Nanobody variants against an archaeal ferritin

A valine exposed on a helix, with a glycine one turn away and lysines on either side, marked the site where a nanobody was modelled against an archaeal ferritin. Nothing was tested at the bench: all structures and all effects on binding described here were computed predictions.

Target sequence: MTNKELIELLNKAIKMELQVCIQYMWQHILWEEKETRKALEKTAITEMKHAEKIAKRVVALGGTPATEPTPVEVGETPDKMIAIDIENEKGAIVFYKKIIETAEKLGDRETANLFKEILSDEKKHLKFFQETLEKLHSND

Starting nanobody: QVQLVESGGGLVQPGGRLRLSCAASGFLSSFRFMQWYRQSPGTERELVAAIVVEVGATDYGDSVKGRFTISRDNAKTTVYLEMNSLKPEDTATYYCSAFNRAAEYWGRGTQVTVSS

Backbone model:
Amino acid sequence: MTNKELIELLNKAIKMELQVCIQYMWQHILWEEKETRKALEKTAITEMKHAEKIAKRVVALGGTPATEPTPVEVGETPDKMIAIDIENEKGAIVFYKKIIETAEKLGDRETANLFKEILSDEKKHLKFFQETLEKLHSND
Amino acid sequence: QVQLVESGGGLVQPGGRLRLSCAASGFLSSFRFMQWYRQSPGTERELVAAIVVEVGATDYGDSVKGRFTISRDNAKTTVYLEMNSLKPEDTATYYCSAFNRAAEYWGRGTQVTVSS
Repeated sequence: MTNKELIELLNKAIKMELQVCIQYMWQHILWEEKETRKALEKTAITEMKHAEKIAKRVVALGGTPATEPTPVEVGETPDKMIAIDIENEKGAIVFYKKIIETAEKLGDRETANLFKEILSDEKKHLKFFQETLEKLHSND
Repeated sequence: QVQLVESGGGLVQPGGRLRLSCAASGFLSSFRFMQWYRQSPGTERELVAAIVVEVGATDYGDSVKGRFTISRDNAKTTVYLEMNSLKPEDTATYYCSAFNRAAEYWGRGTQVTVSS
């Protein structure tokens, strides 16, 4: 296990963070209900800050940060938008646990601590999206 | 289009082992998240295991941690659930699911029965 392998994982994380930043911002633009619309914007901004922090770690490790997001999935209806977001957050949580483990095995406490903070944010995002889906189904 | 087909279920004695397979066909994104769920009659579906296919990151439900292992093949088209030290409470219908780009996909399920 090497710093090069960690950089590869971090770059995949950057691509995902860039994807969800765009995804949540476009959902924010399309969403009608004011409270959820504001929360989507805040969530998108958090994901951009994640991408920035991860990119700084990639540079500190001697790598080149990724510049392209994975394909953006906005969703066509409120239900589909939130369903996509829930699955993206679930995948991020599982992935970021692996990054933390990898960084710890390498003795990179700075990367591990960063991703513990990011992981905490992703768990809050998942809860928010799950609650939003429940509200959509209750108000049907 | 992704299609999911589970296989490998059956009847097994307590303490035994089984290997479930979930074959996925169609386009697969680089950040595909695949899961195994299980459901006993009268209960809600319970998360058993999950994998981020491209990076091999895994997670497990508390009740199966240490006994079950999720993995994937080299072609990243099949996901496996290796079940060891099986208990009667593991008896359930096991479903795989995958989320691909615009849709969530579920298999039909495969029955696992742990009984003497």

Residues are numbered sequentially along each chain, without an antibody numbering scheme. In the starting design that valine, target V94, was surrounded by binder F33 from CDR1 and V52, A57 and D59 from CDR2. Binder V55 lay against target L9, K12 and F95, while F99 in CDR3 covered target A83, I84 and E87. Each variant was made from the best design so far and compared with it.

Variant 1. F33L+F99W scored about level with the starting design, which was retained. In CDR1, F33 had rested on target K90, G91 and V94, whereas the smaller leucine reached only K90. In CDR3, tryptophan kept target A83 and E87 but lost I84. Either these contacts mattered little or the two mutations offset each other.

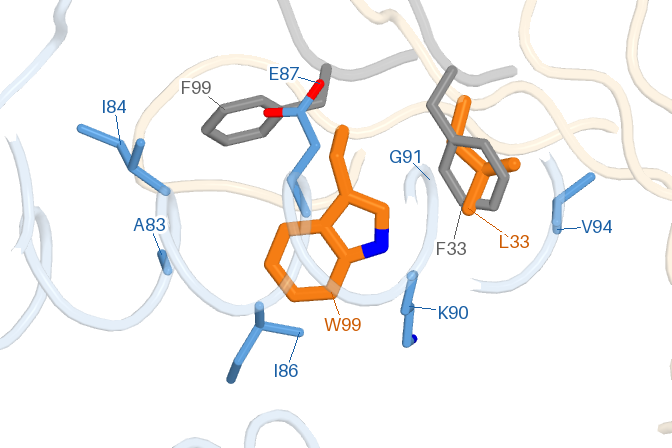
F33L+F99W near target A83, I84, E87, K90 and V94, with old side chains in gray, new ones in orange and target residues in blue. Only one of the repeated predictions is pictured each time, with dashes for its possible hydrogen bonds; the text follows the consensus of the predictions, so the two can differ.

Variant 2. F33L+N100Q scored above the start and became the best design so far. L33 again gave up target G91 and V94 and kept K90, this time adding a backbone hydrogen bond to target E87. Position 100 in CDR3 made no steady contact before or after, but nearby A102 came to rest on target K80. Glutamine may have acted through the shape of the loop, though neither mutation was tested alone.

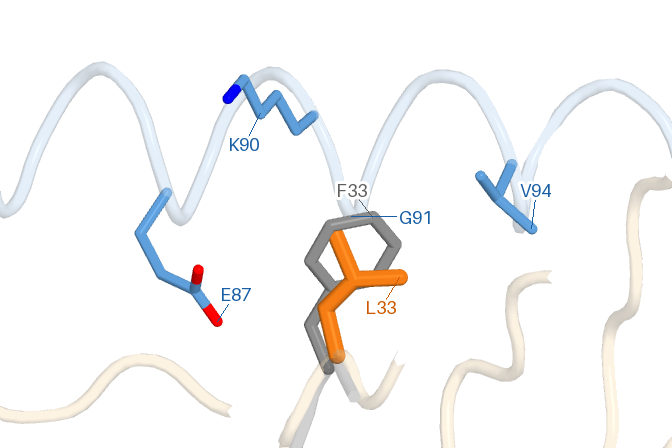
F33L beside target E87, K90, G91 and V94.

Variant 3. L33Y+A57S scored far below the best design so far. The nanobody could no longer be placed reliably on the target. A57 in CDR2 had nestled against target V94, F95 and K98, a largely nonpolar spot that may suit a hydroxyl poorly. Tyrosine could also have disturbed the fit of binder position 33 against target E87 and K90.

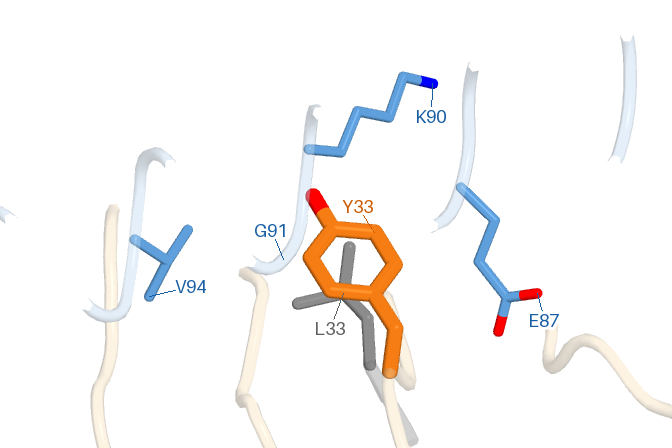
L33Y beside target E87, K90, G91 and V94.

Variant 4. L33I+F99W also scored far below the best design so far and gave no trustworthy model of the complex. Both original residues had touched target E87. Since tryptophan had been tolerated in variant 1, suspicion fell on isoleucine, which branches closer to the backbone than leucine, or on the combination.

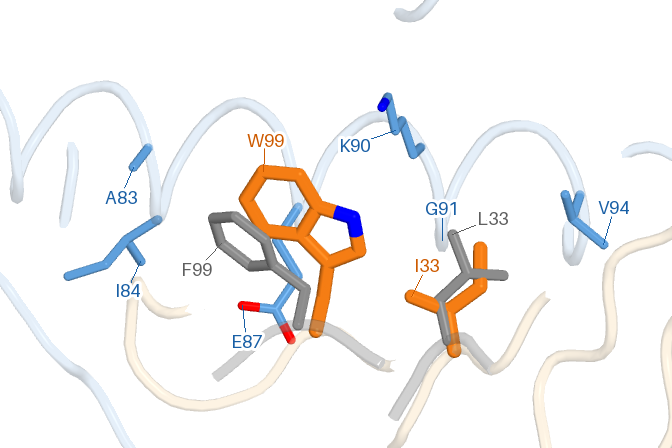
L33I+F99W with target A83, I84, E87, K90 and V94.

Variant 5. With S29K+A57V, the design scored far below the best so far, and its position on the target became uncertain. S29 in CDR1 had made no lasting contact. Valine may have been too bulky for the space that binder A57 filled against target V94, F95 and K98, although an effect of the new lysine could not be excluded.

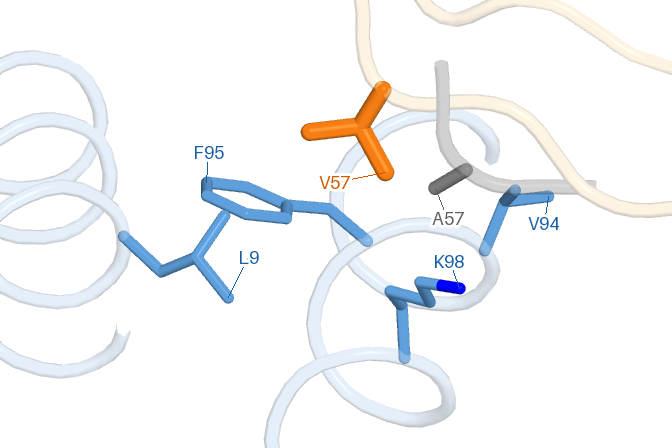
A57V among target L9, V94, F95 and K98.

Variant 6. V55L+R101Y scored far below the best design so far. Leucine in CDR2 still lay on target K12 and F95 but lacked valine's backbone hydrogen bond to target K98. In CDR3, tyrosine only grazed target K80 and I84, where arginine had had no steady partner. Binder F99 traded target A83 for K90, binder E104 formed a salt bridge with that lysine, and binder D59 leaned on target K97. The lost hydrogen bond may have outweighed these gains.

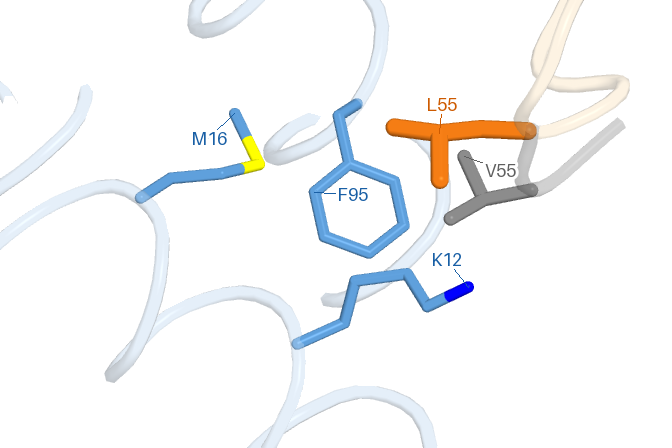
V55L against target K12, M16 and F95.

Variant 7. T58N+D59P, both in CDR2, scored far below the best design so far. No dependable binding geometry emerged. T58 had only brushed target V94, but D59 had rested on it and formed a salt bridge with target K97. Proline removed that charge and, having no backbone NH, may also have distorted the strand.

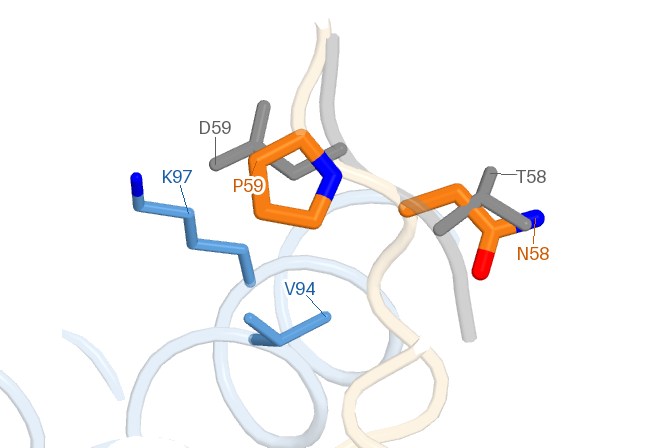
T58N+D59P laid onto the earlier design's pose, near target V94 and K97.

Variant 8. V55S+G56A scored far below the best design so far, leaving the arrangement of the complex unresolved. Serine offered little of the nonpolar surface that binder V55 had set against target K12 and F95. Binder G56 had hardly reached target K98, so the loss of valine seemed the likelier cause, though alanine could have altered the CDR2 turn.

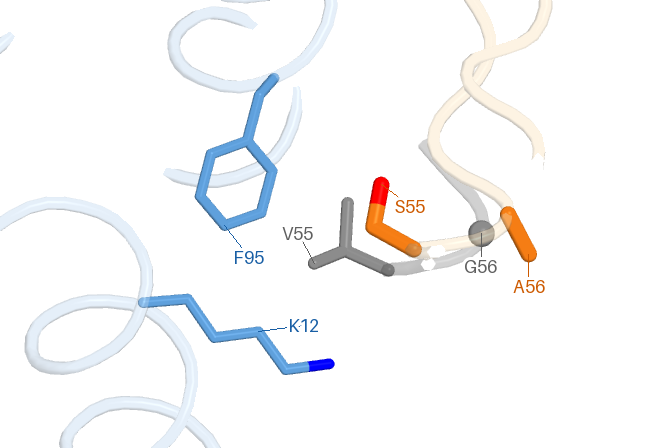
V55S+G56A near target K12 and F95.

Variant 9. The CDR1 pair S29T+S30R scored below the best design so far. Position 29 still had no steady contact, while arginine exchanged serine's faint touch on target T70 and P71 for a salt bridge with target E73. The contacts did not explain the decline, although exposed salt bridges often contribute little because both charges are already well solvated.

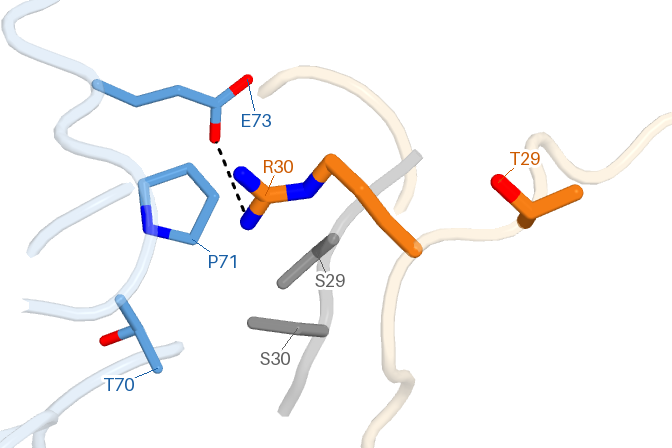
S29T+S30R beside target T70, P71 and E73.

Variant 10. V55F+F99H scored far below the best design so far and could not be positioned with confidence. Phenylalanine may have crowded the place binder V55 had occupied by target K12 and F95. Histidine, meanwhile, offered a smaller, more polar ring where binder F99 had covered target A83, I84 and E87. Either could have been responsible.

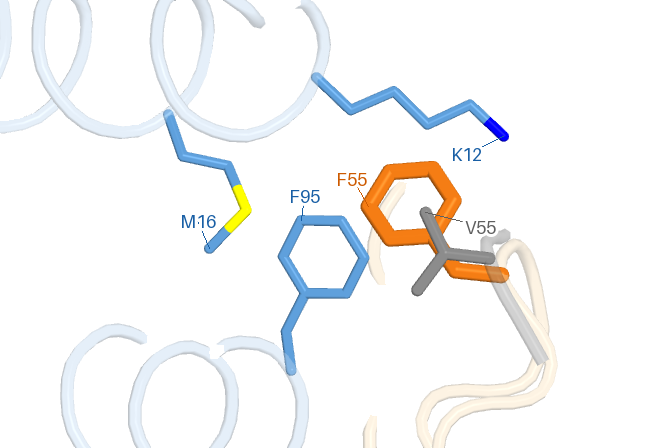
V55F against target K12, M16 and F95.

Variant 11. G56P+A102G scored above the best design so far, and both mutations were carried forward. In CDR2, proline made a backbone hydrogen bond to target K98, which glycine had only skimmed. In CDR3, position 102 gave up its packing on target K80 for a backbone hydrogen bond to target E87, perhaps because losing the methyl group let the main chain approach. Binder V55 shifted its packing from target K12 to K98, binder F99 moved from target A83 to K90, and binder D59 settled against target K97. Either new hydrogen bond could have helped.

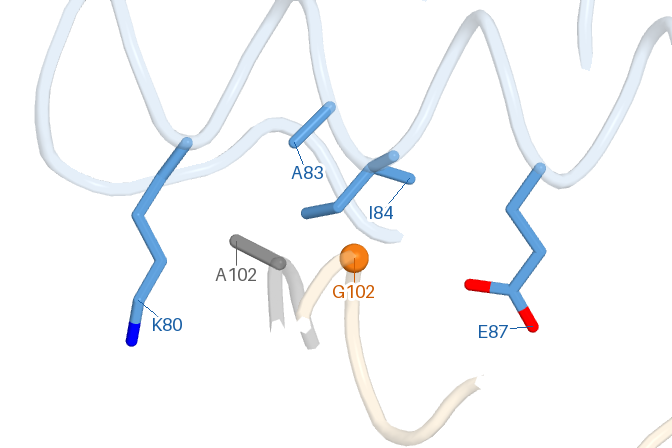
A102G near target K80, A83, I84 and E87.

Variant 12. P56Y+A103D scored above variant 11 and replaced it as the best design so far. Tyrosine preserved the backbone hydrogen bond to target K98. Binder V55 returned to target K12 and swapped its packing on K98 for a backbone hydrogen bond. In CDR3, A103 had had no steady partner, whereas aspartate formed a salt bridge with target K80. That charge pair was a plausible source of the gain, as was the adjusted fit of CDR2.

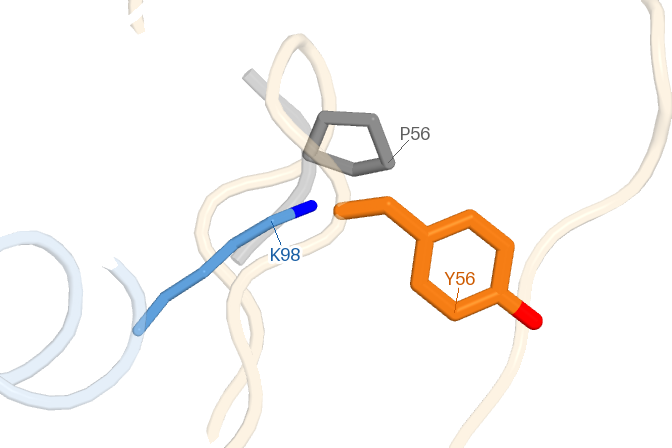
P56Y beside target K98.

Variant 13. Y56W+D103W scored far below the best design so far. Binder position 56 kept its backbone hydrogen bond to target K98, but W103 could only lie against target K80, where aspartate had paired with the charge. The missing salt bridge was the most evident explanation, though the extra bulk at either position might have contributed.

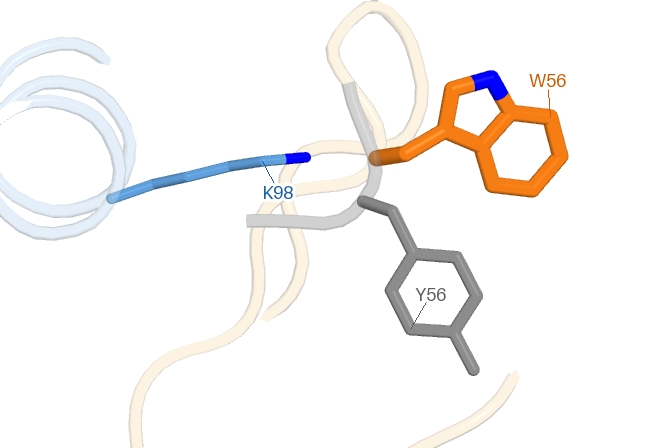
Y56W beside target K98.

Variant 14. With R101N+G102W, the design scored far below the best so far. By this stage R101 in CDR3 had acquired a salt bridge with target E73 and a backbone hydrogen bond to target K80, and asparagine kept neither. Tryptophan spread over target G75, K80 and I84 but lost glycine's hydrogen bond to target E87. Binder F99 slid from target K90 to A83 and I84, and binder F31 left target M16. The added packing apparently could not replace the polar contacts.

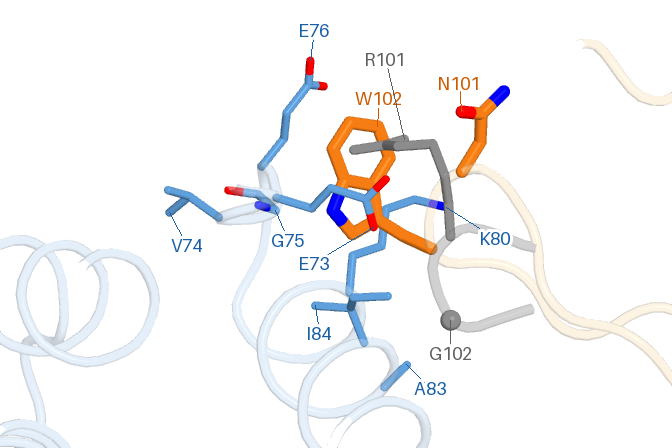
R101N+G102W among target E73, G75, K80 and I84.

Variant 15. Y56G+F99W scored about the same as the best design so far and was not adopted. Glycine in CDR2 lost the hydrogen bond to target K98. In CDR3, tryptophan kept target E87 but not K90, and R101 gained a backbone hydrogen bond to E87. Losses and gains may have balanced, and the tyrosine ring did not appear essential.

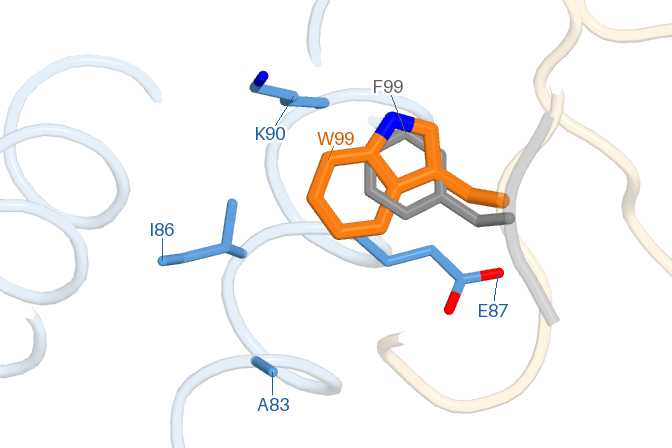
F99W against target A83, I86, E87 and K90.

Variant 16. A57M+R101Y scored far below the best design so far, with no convincing placement on the target. Methionine was probably too long for alanine's niche by target V94, F95 and K98, and tyrosine removed the positive charge that had paired with target E73. The two effects could not be separated.

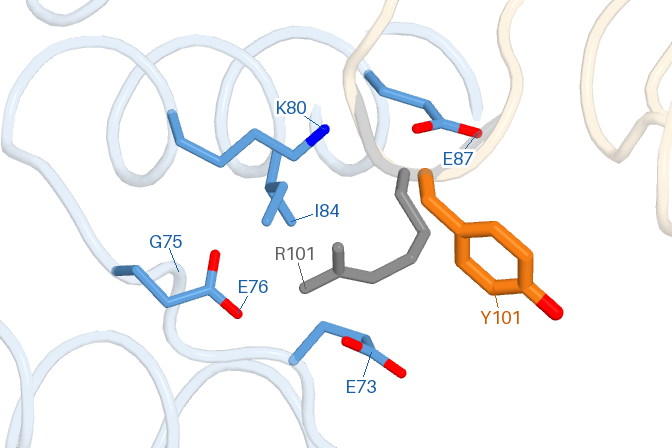
R101Y near target E73, E76, K80, I84 and E87.

Variant 17. R101Y+G102M likewise scored far below the best design so far. Tyrosine scarcely reached target E73 and lost the hydrogen bond to target K80. Methionine lay across target G75, E76, K80 and I84 without glycine's bond to E87. Binder F99 and F31 changed contacts as in variant 14, and a new salt bridge from binder E54 to target K12 did not compensate. The repeated pattern suggested that this part of CDR3 depended more on polar contacts than on bulk.

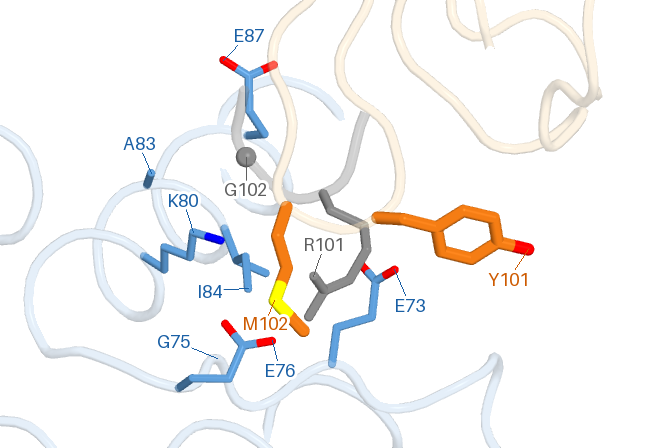
R101Y+G102M among target E73, G75, E76, K80, I84 and E87.

Variant 18. L33A+D103E scored below the best design so far. Alanine in CDR1 lost leucine's contact with target K90 and only brushed G91, while glutamate in CDR3 kept the salt bridge to target K80. The nanobody shifted, bringing its R32 onto target E73, E87 and N88. Binder F99 left target K90, and binder R101 and G102 lost their backbone hydrogen bonds. Either the smaller side chain or the longer acid could have prompted the move.

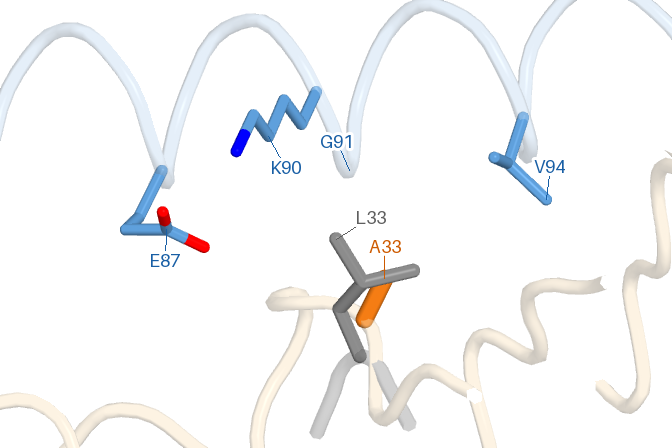
L33A beside target E87, K90, G91 and V94.

The best design overall was variant 12, which carried F33L+G56Y+N100Q+A102G+A103D relative to the start. It scored far above the starting nanobody, and its interface was predicted with confidence.

Final sequence: QVQLVESGGGLVQPGGRLRLSCAASGFLSSFRLMQWYRQSPGTERELVAAIVVEVYATDYGDSVKGRFTISRDNAKTTVYLEMNSLKPEDTATYYCSAFQRGDEYWGRGTQVTVSS

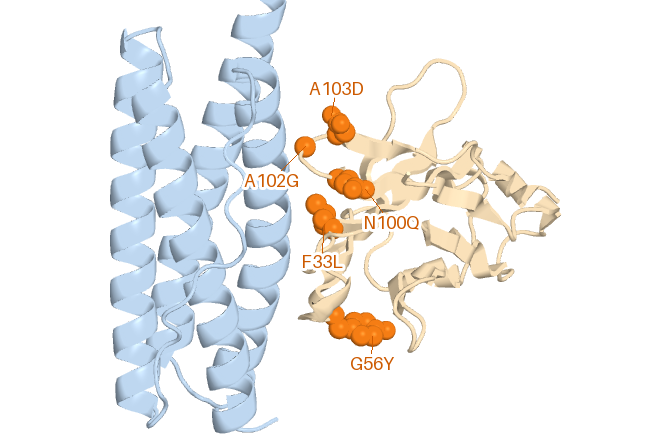
The whole final complex, with the target in pale blue, the binder in pale orange and side chains that differ from the start as orange spheres.

Against this target, the predictions favored compact nonpolar side chains on the patch around target G91, V94 and F95: valines at binder positions 52 and 55 and alanine at 57. Binder F31 covered target M16 and F95 alongside them. Leucine at binder position 33 and an aromatic ring at 99 suited the stretch by target E87 and K90.

Around that packing, the predictions favored complementary charges, with binder D59, R101 and D103 facing target K97, E73 and K80 respectively. They also favored backbone hydrogen bonds from binder positions 55 and 56 to target K98, from 101 to target K80, and from a glycine at 102 to target E87. Because mutations came in pairs, the changes to avoid remained inferences: larger or polar residues at binder positions 55 and 57, proline at 59, isoleucine, tyrosine or alanine at 33, and bulky neutral residues in place of the charges and glycine at 101 to 103.